Engineer: How does an antibody grip a surface where greasy side chains sit among aspartates, histidines and serines? Covering the nonpolar parts risks taking water away from the polar ones. The target is a CdiI immunity protein domain-containing protein from Methylocaldum, possibly just one domain of it.

Target sequence: MMSSFPHLDSFIHIYFGQDFDLIADNMEDLVADFARSSSPDDIRALRADIARFFQQADVESAFKQVYENDIDPHAWHHTADSFLRRVDFLLSNNNP

Starting Fv, heavy chain (HC) and light chain (LC): VH: QVQLQQSGDDLVKPGASVKLSCKASGYTFDYHPMDWIKQRPGQGLEWIGRIFPKNGRTYYNEIFKGKATLTVDISSSTAYIQLSSLSSEDSAVYFCARGESIIISHEYWGQGTSVTVSS VL: DIQMTQSPASLSASVGETVTITCRTSGDIYFAQAWYQQKQGKSPQLLVYNTYNLADGVPSRFSGSGSVTQYTLKISSLQPEDFGNYYCQHHYNRTVTFGGGTKVEIK

Analyst: All the structures and binding effects here are computed, so they may be mistaken. Numbering is sequential along each chain, and residues without an HC or LC label belong to the target.

In the starting model, HC CDR-H2 lies against Leu22, while CDR-H3 reaches the helical residues Tyr15, Ile23 and Ser37. LC aromatics cover Pro6, His13 and Ile14, and LC Arg94 pairs with Asp19 in a target loop. Each step is compared with the working design, the best one so far.

Engineer: What happens with HC N55D, I103V and I104V, plus LC R94K?

Analyst: Predicted affinity is lower. The variant has no reliable pose, so its contacts are unknown. The valines shorten side chains that rested on Tyr15 and Ser37, and lysine replaces an arginine that bonded to both Asp19 and the Gln18 backbone. HC Asp55 also brings negative charge toward an acidic surface. Any of these could be responsible, and we keep the starting design.

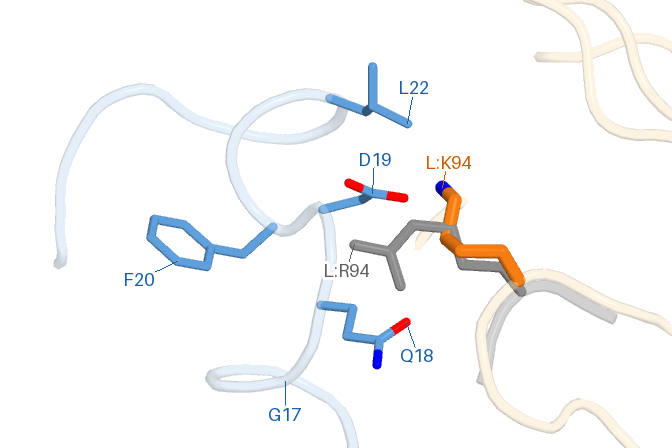
LC R94K, laid onto the earlier pose near Gln18, Asp19 and Leu22, with the old side chain gray, the new one orange and target residues blue. Dashes in these pictures mark polar contacts in a single prediction; a bond that most other predictions lack is treated as absent in the text.

Engineer: And HC I103L on its own?

Analyst: The modelled interface improves, and this becomes the working design. In CDR-H3, HC Ile103 lay against Tyr15, whereas the leucine only grazes Ile14 and Asp33. Its neighbour HC Ile102 gains contact with Asp33. Moving the side-chain branch away from the backbone may let the loop settle better, though these contacts hardly explain the gain.

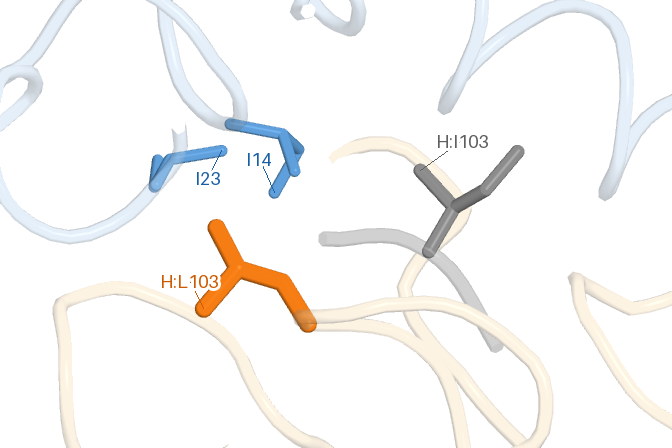
HC I103L beside Ile14 and Ile23, with the old binder laid onto the new pose.

Engineer: What about HC F52N and R57K with LC Y30F?

Analyst: Predicted affinity is higher, so all three carry forward. In CDR-H2, HC Asn52 keeps the Leu22 contact that phenylalanine made and adds a hydrogen bond to the Asp21 backbone. HC Lys57 forms salt bridges with Asp19 and Asp21, where arginine paired only with Asp19. In CDR-L1, LC Phe30 retains His13 and its backbone bond to Ser10, with less packing nearby. HC Tyr59 loses its hold on Asp19. Polar partners plausibly suit this acidic stretch, but no single mutation can take the credit.

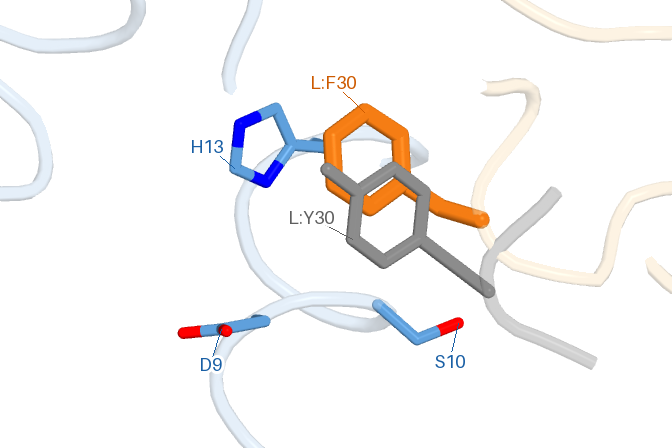
LC Y30F beside Asp9, Ser10 and His13.

Engineer: How does HC E100L fare?

Analyst: It is predicted to be damaging, and the working design stands. HC Glu100, in CDR-H3, lay against Arg36 and made a backbone hydrogen bond to it, while the leucine just brushes Ser37. HC Ser101 and HC Ile102 gain contacts with Asp33, but HC Asn52 stops packing against Leu22. With changes in both loops, the cause is hard to place.

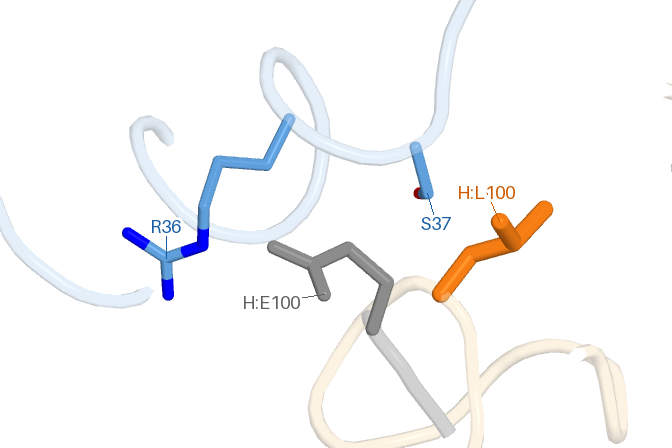
HC E100L near Arg36 and Ser37.

Engineer: What does HC Y59E do?

Analyst: The modelled interface deteriorates, so we leave it out. Glutamate still touches Leu22 from CDR-H2, as tyrosine did, but it puts a negative charge close to Asp19. LC Arg94 also loses its salt bridge to that aspartate. Repulsion and a disturbed ion pair are the likely costs.

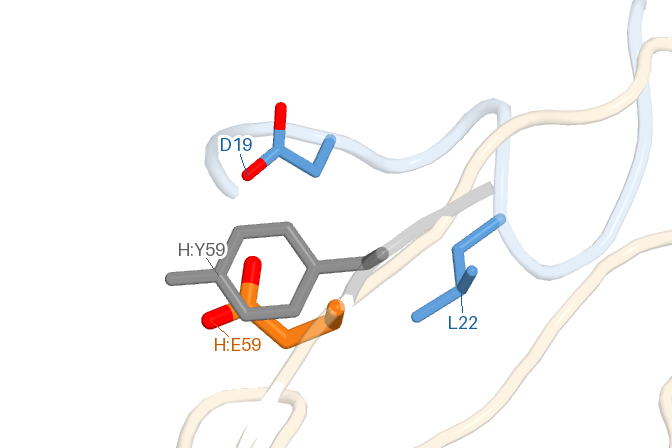
HC Y59E near Asp19 and Leu22.

Engineer: Suppose we combine HC Y31F and Y59F with LC F30H and Y49R.

Analyst: Predicted affinity is much lower, and no dependable pose emerges. The HC mutations remove hydroxyls near Arg36 and Leu22. LC His30 puts a more polar ring where phenylalanine covered His13, and LC Arg49 adds a framework charge at a position that skimmed Ser37. Their effects cannot be separated, and none is kept.

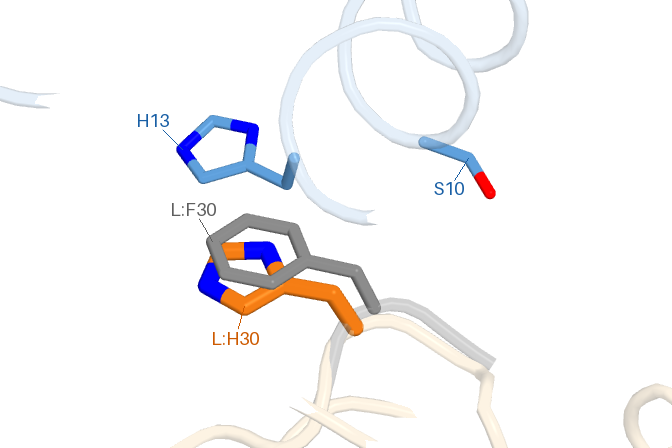
LC F30H, laid onto the earlier pose beside Ser10 and His13.

Engineer: And HC N52G, Y59S, S101T and I102V?

Analyst: That set is predicted to be severely damaging, so it is dropped. The placement is too uncertain to read contacts from. HC Gly52 and HC Ser59 strip away side-chain material that met Leu22, and HC Val102 shortens a residue that reached Tyr15 and Ile23. HC Thr101 adds a methyl beside the hydroxyl that bonded to Ser37. Lost packing is plausible but unproven.

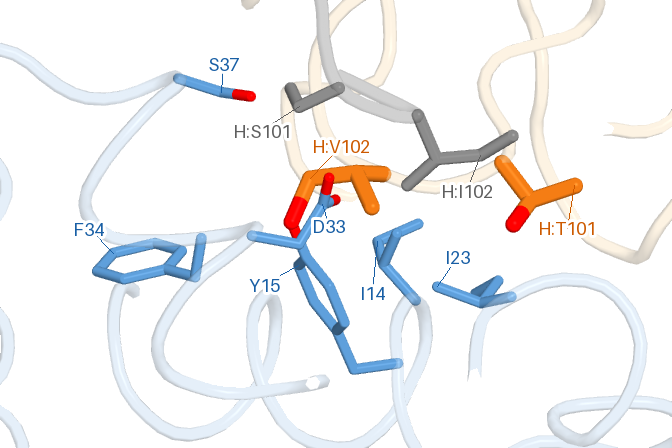
HC I102V and S101T among Ile14, Tyr15, Ile23, Asp33, Phe34 and Ser37.

Engineer: What comes of HC H32D?

Analyst: It is predicted to be tolerated, with no clear gain, so histidine stays. In CDR-H1, HC His32 rested against Arg36. The aspartate forms a salt bridge with that arginine but also sits close to Asp33, and the attraction and repulsion may cancel.

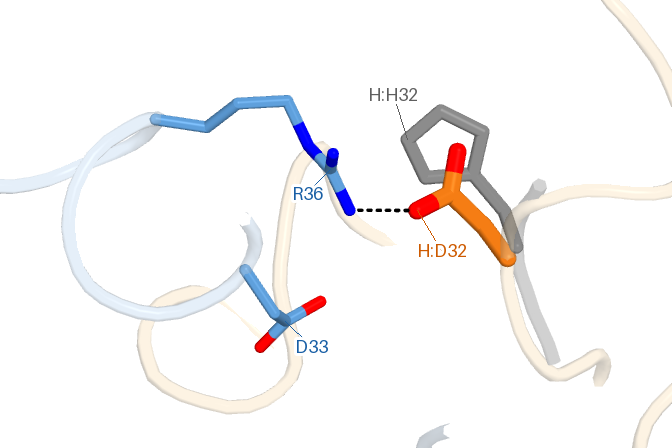
HC H32D near Asp33 and Arg36.

Engineer: How about HC N52D, Y59L and S101R with LC R94L?

Analyst: The modelled interface deteriorates sharply, with no trustworthy pose, and we keep the working design. LC Leu94 cannot make the arginine's salt bridge to Asp19. HC Asp52 puts an acid where asparagine bonded to the Asp21 backbone, and HC Leu59 removes a ring from Leu22. HC Arg101 is far bulkier than the serine that fitted against Asp33 and Ser37. Each is a suspect.

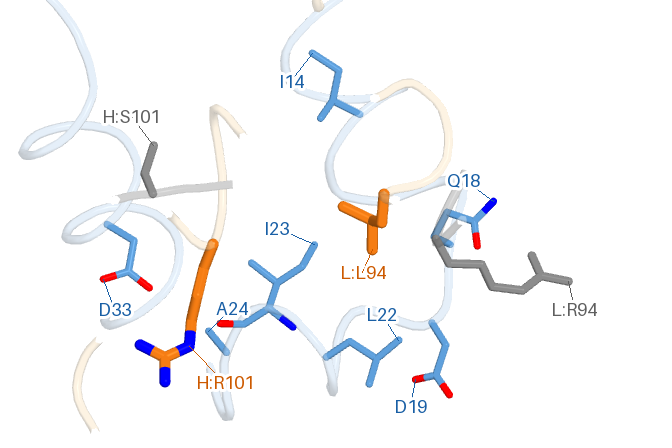
LC R94L and HC S101R, with target residues including Gln18, Asp19, Leu22 and Asp33.

Engineer: What about HC P33I, E100L, I104S and E107D together?

Analyst: Predicted affinity is much higher, and all four join the working design. HC Leu100 gives up the glutamate's contacts with Arg36 and packs against Ser37, while HC Ser104 only grazes Ser37, which isoleucine had covered. HC Tyr31 now leans on Arg36, and HC Asn52 and HC Asn55 shift their hydrogen bonds from the backbone of Asp21 to that of Leu22. HC Ile33 loses the proline's faint contacts with Leu22 and Ile23, and HC position 107 has no lasting target contact before or after.

Since HC E100L alone was predicted to be damaging, its companions matter. Perhaps the smaller HC Ser104 leaves room for the leucine, or replacing proline changes how the loops sit. The contacts do not settle it.

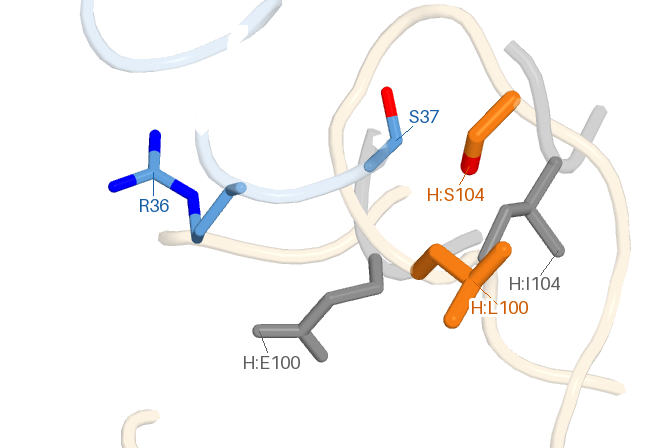
HC E100L and I104S near Arg36 and Ser37.

Engineer: What does LC A32Y do?

Analyst: Predicted affinity is far lower, so alanine stays. In CDR-L1, LC Ala32 scarcely reached Ile14. Tyrosine packs against Ile14 and Ser10 and hydrogen-bonds to Ser10, while HC Lys57 loses its bond to the Asp21 backbone. The local contacts do not explain so large a drop. The ring may wedge against the helix and shift the rest of the antibody.

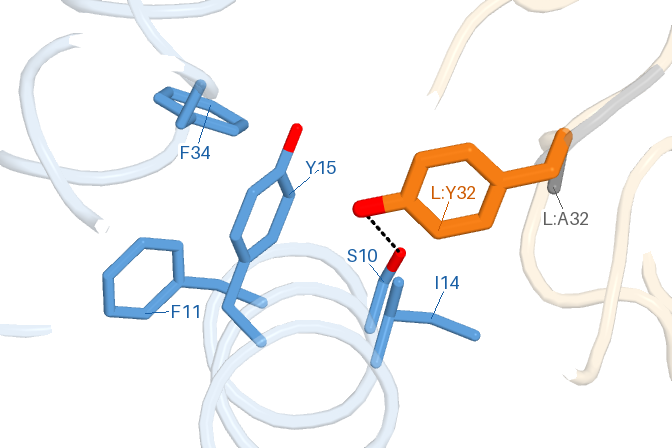
LC A32Y among Ser10, Phe11, Ile14, Tyr15 and Phe34.

Engineer: And HC Y31K, L103G and S104L with LC F31L?

Analyst: The combination is predicted to be strongly damaging and is set aside. In the working design, HC Leu103 packs against Ile14, Tyr15 and Ile23, but glycine keeps only the backbone bond to Asp33. HC Lys31 brings a positive charge to Arg36, and LC Leu31 has a weaker hold on Pro6 and His7 than phenylalanine had. HC Leu104 gains packing on Ser37. An uncovered hydrophobic patch and charge repulsion are both credible causes.

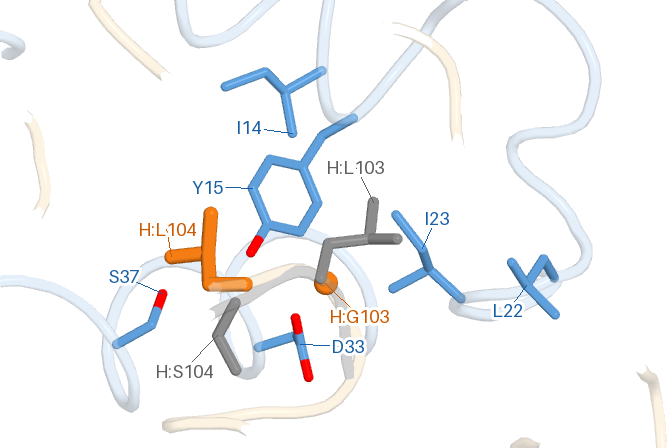
HC L103G and S104L near Ile14, Tyr15, Leu22, Ile23, Asp33 and Ser37.

Engineer: What about HC Y31L?

Analyst: Predicted affinity is essentially unchanged, and we retain tyrosine. Leucine lies against Arg36 as the ring did, which suggests that this CDR-H1 contact needs neither an aromatic ring nor a hydroxyl.

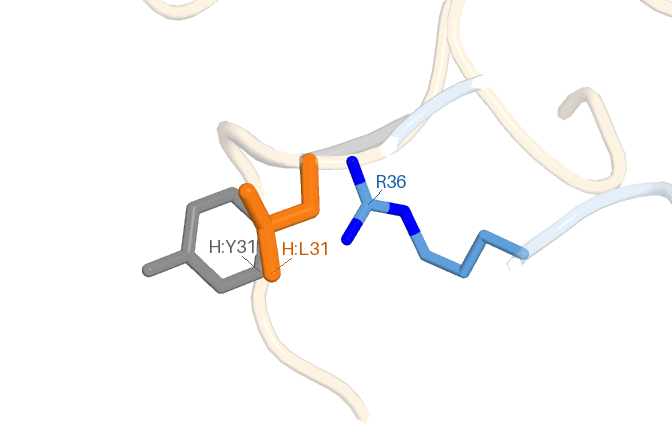
HC Y31L beside Arg36.

Engineer: How do HC N55M and L103K fare with LC A32I and N50Q?

Analyst: The modelled interface deteriorates badly, and none is adopted. Without a credible pose, I can only reason from the old contacts. HC Lys103 would bring charge into the hydrophobic patch, and LC Ile32 adds bulk near Ile14. HC Met55 lacks the amide that bonded to the Leu22 backbone, while LC Gln50 lengthens a CDR-L2 side chain that bonded to Asp42 and the Ser37 backbone.

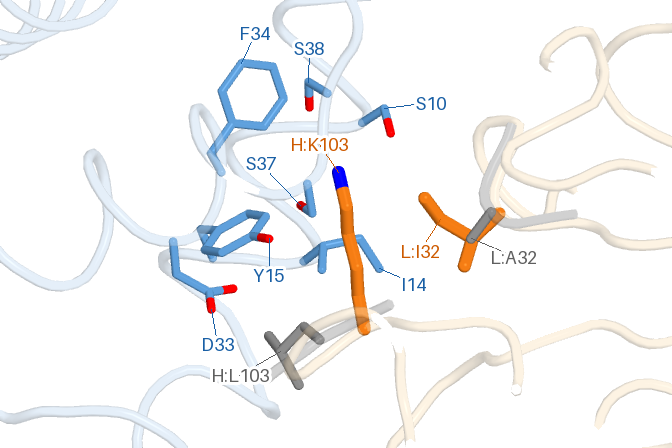
HC L103K and LC A32I, with target residues including Ser10, Ile14, Tyr15 and Asp33.

Engineer: And HC Y31S and L103Y with LC F30L and F31Y?

Analyst: Here predicted affinity is markedly lower, so the working design holds. HC Tyr103 still meets Ile14 and Ile23 but loses Tyr15 and the backbone bond to Asp33. HC Ser31 hardly reaches Arg36, LC Leu30 loses Asp9, and LC Tyr31 loses His7. LC Tyr92 also leaves Ile14. New LC hydrogen bonds to His13 and the Ile14 backbone apparently cannot make up for the thinner packing, though no one mutation can be blamed.

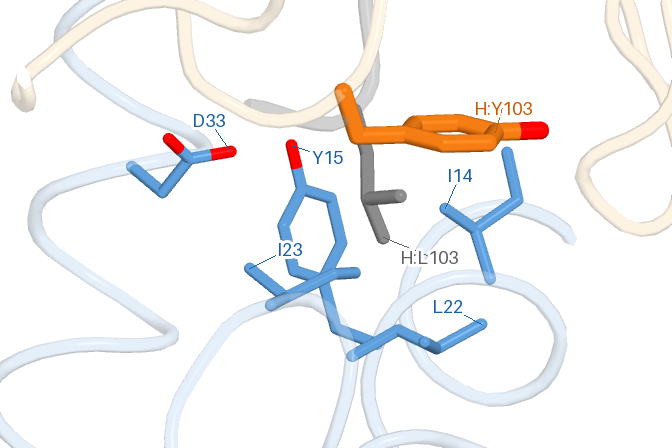
HC L103Y among Ile14, Tyr15, Leu22, Ile23 and Asp33.

Engineer: Which design comes out best overall?

Analyst: The one carrying HC P33I, F52N, R57K, E100L, I103L, I104S and E107D, with LC Y30F. Its predicted affinity is much higher than the starting design's, and its interface is modelled with confidence.

Final sequences: VH: QVQLQQSGDDLVKPGASVKLSCKASGYTFDYHIMDWIKQRPGQGLEWIGRINPKNGKTYYNEIFKGKATLTVDISSSTAYIQLSSLSSEDSAVYFCARGLSILSSHDYWGQGTSVTVSS VL: DIQMTQSPASLSASVGETVTITCRTSGDIFFAQAWYQQKQGKSPQLLVYNTYNLADGVPSRFSGSGSVTQYTLKISSLQPEDFGNYYCQHHYNRTVTFGGGTKVEIK

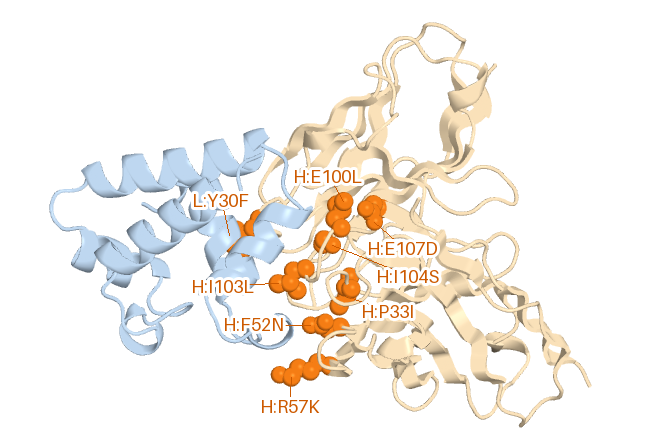
The whole final complex, with the target pale blue, the binder pale orange and side chains that differ from the start as orange spheres.

Engineer: So what does this target want from a binder?

Analyst: The predictions favor aliphatic side chains over the Ile14, Tyr15 and Ile23 patch, supplied by HC Ile102 and HC Leu103. Their backbones bond to Asp33, and the small HC Ser101 links Asp33 and Ser37. Aromatics at LC 30, 31 and 92 cover the helix from Pro6 to Ile14, and HC Tyr59 rests on Asp19 and Leu22.

Around that core, the favored design pairs LC Arg94 with Asp19 and HC Lys57 with Asp21. Asparagines at HC 52 and 55 bond to the Leu22 backbone, and those at LC 50 and 53 reach Asp42. Many of these preferences rest on grouped mutations or retained contacts, so they are less certain.

Beside Arg36, the models accept tyrosine or leucine at HC 31, and a salt bridge from HC 32 brings no clear benefit. They favor HC Leu100 only with its accompanying mutations. Above all, they argue against an acid near Asp19 at HC 59 and a bulky ring at LC 32, even one that adds contacts.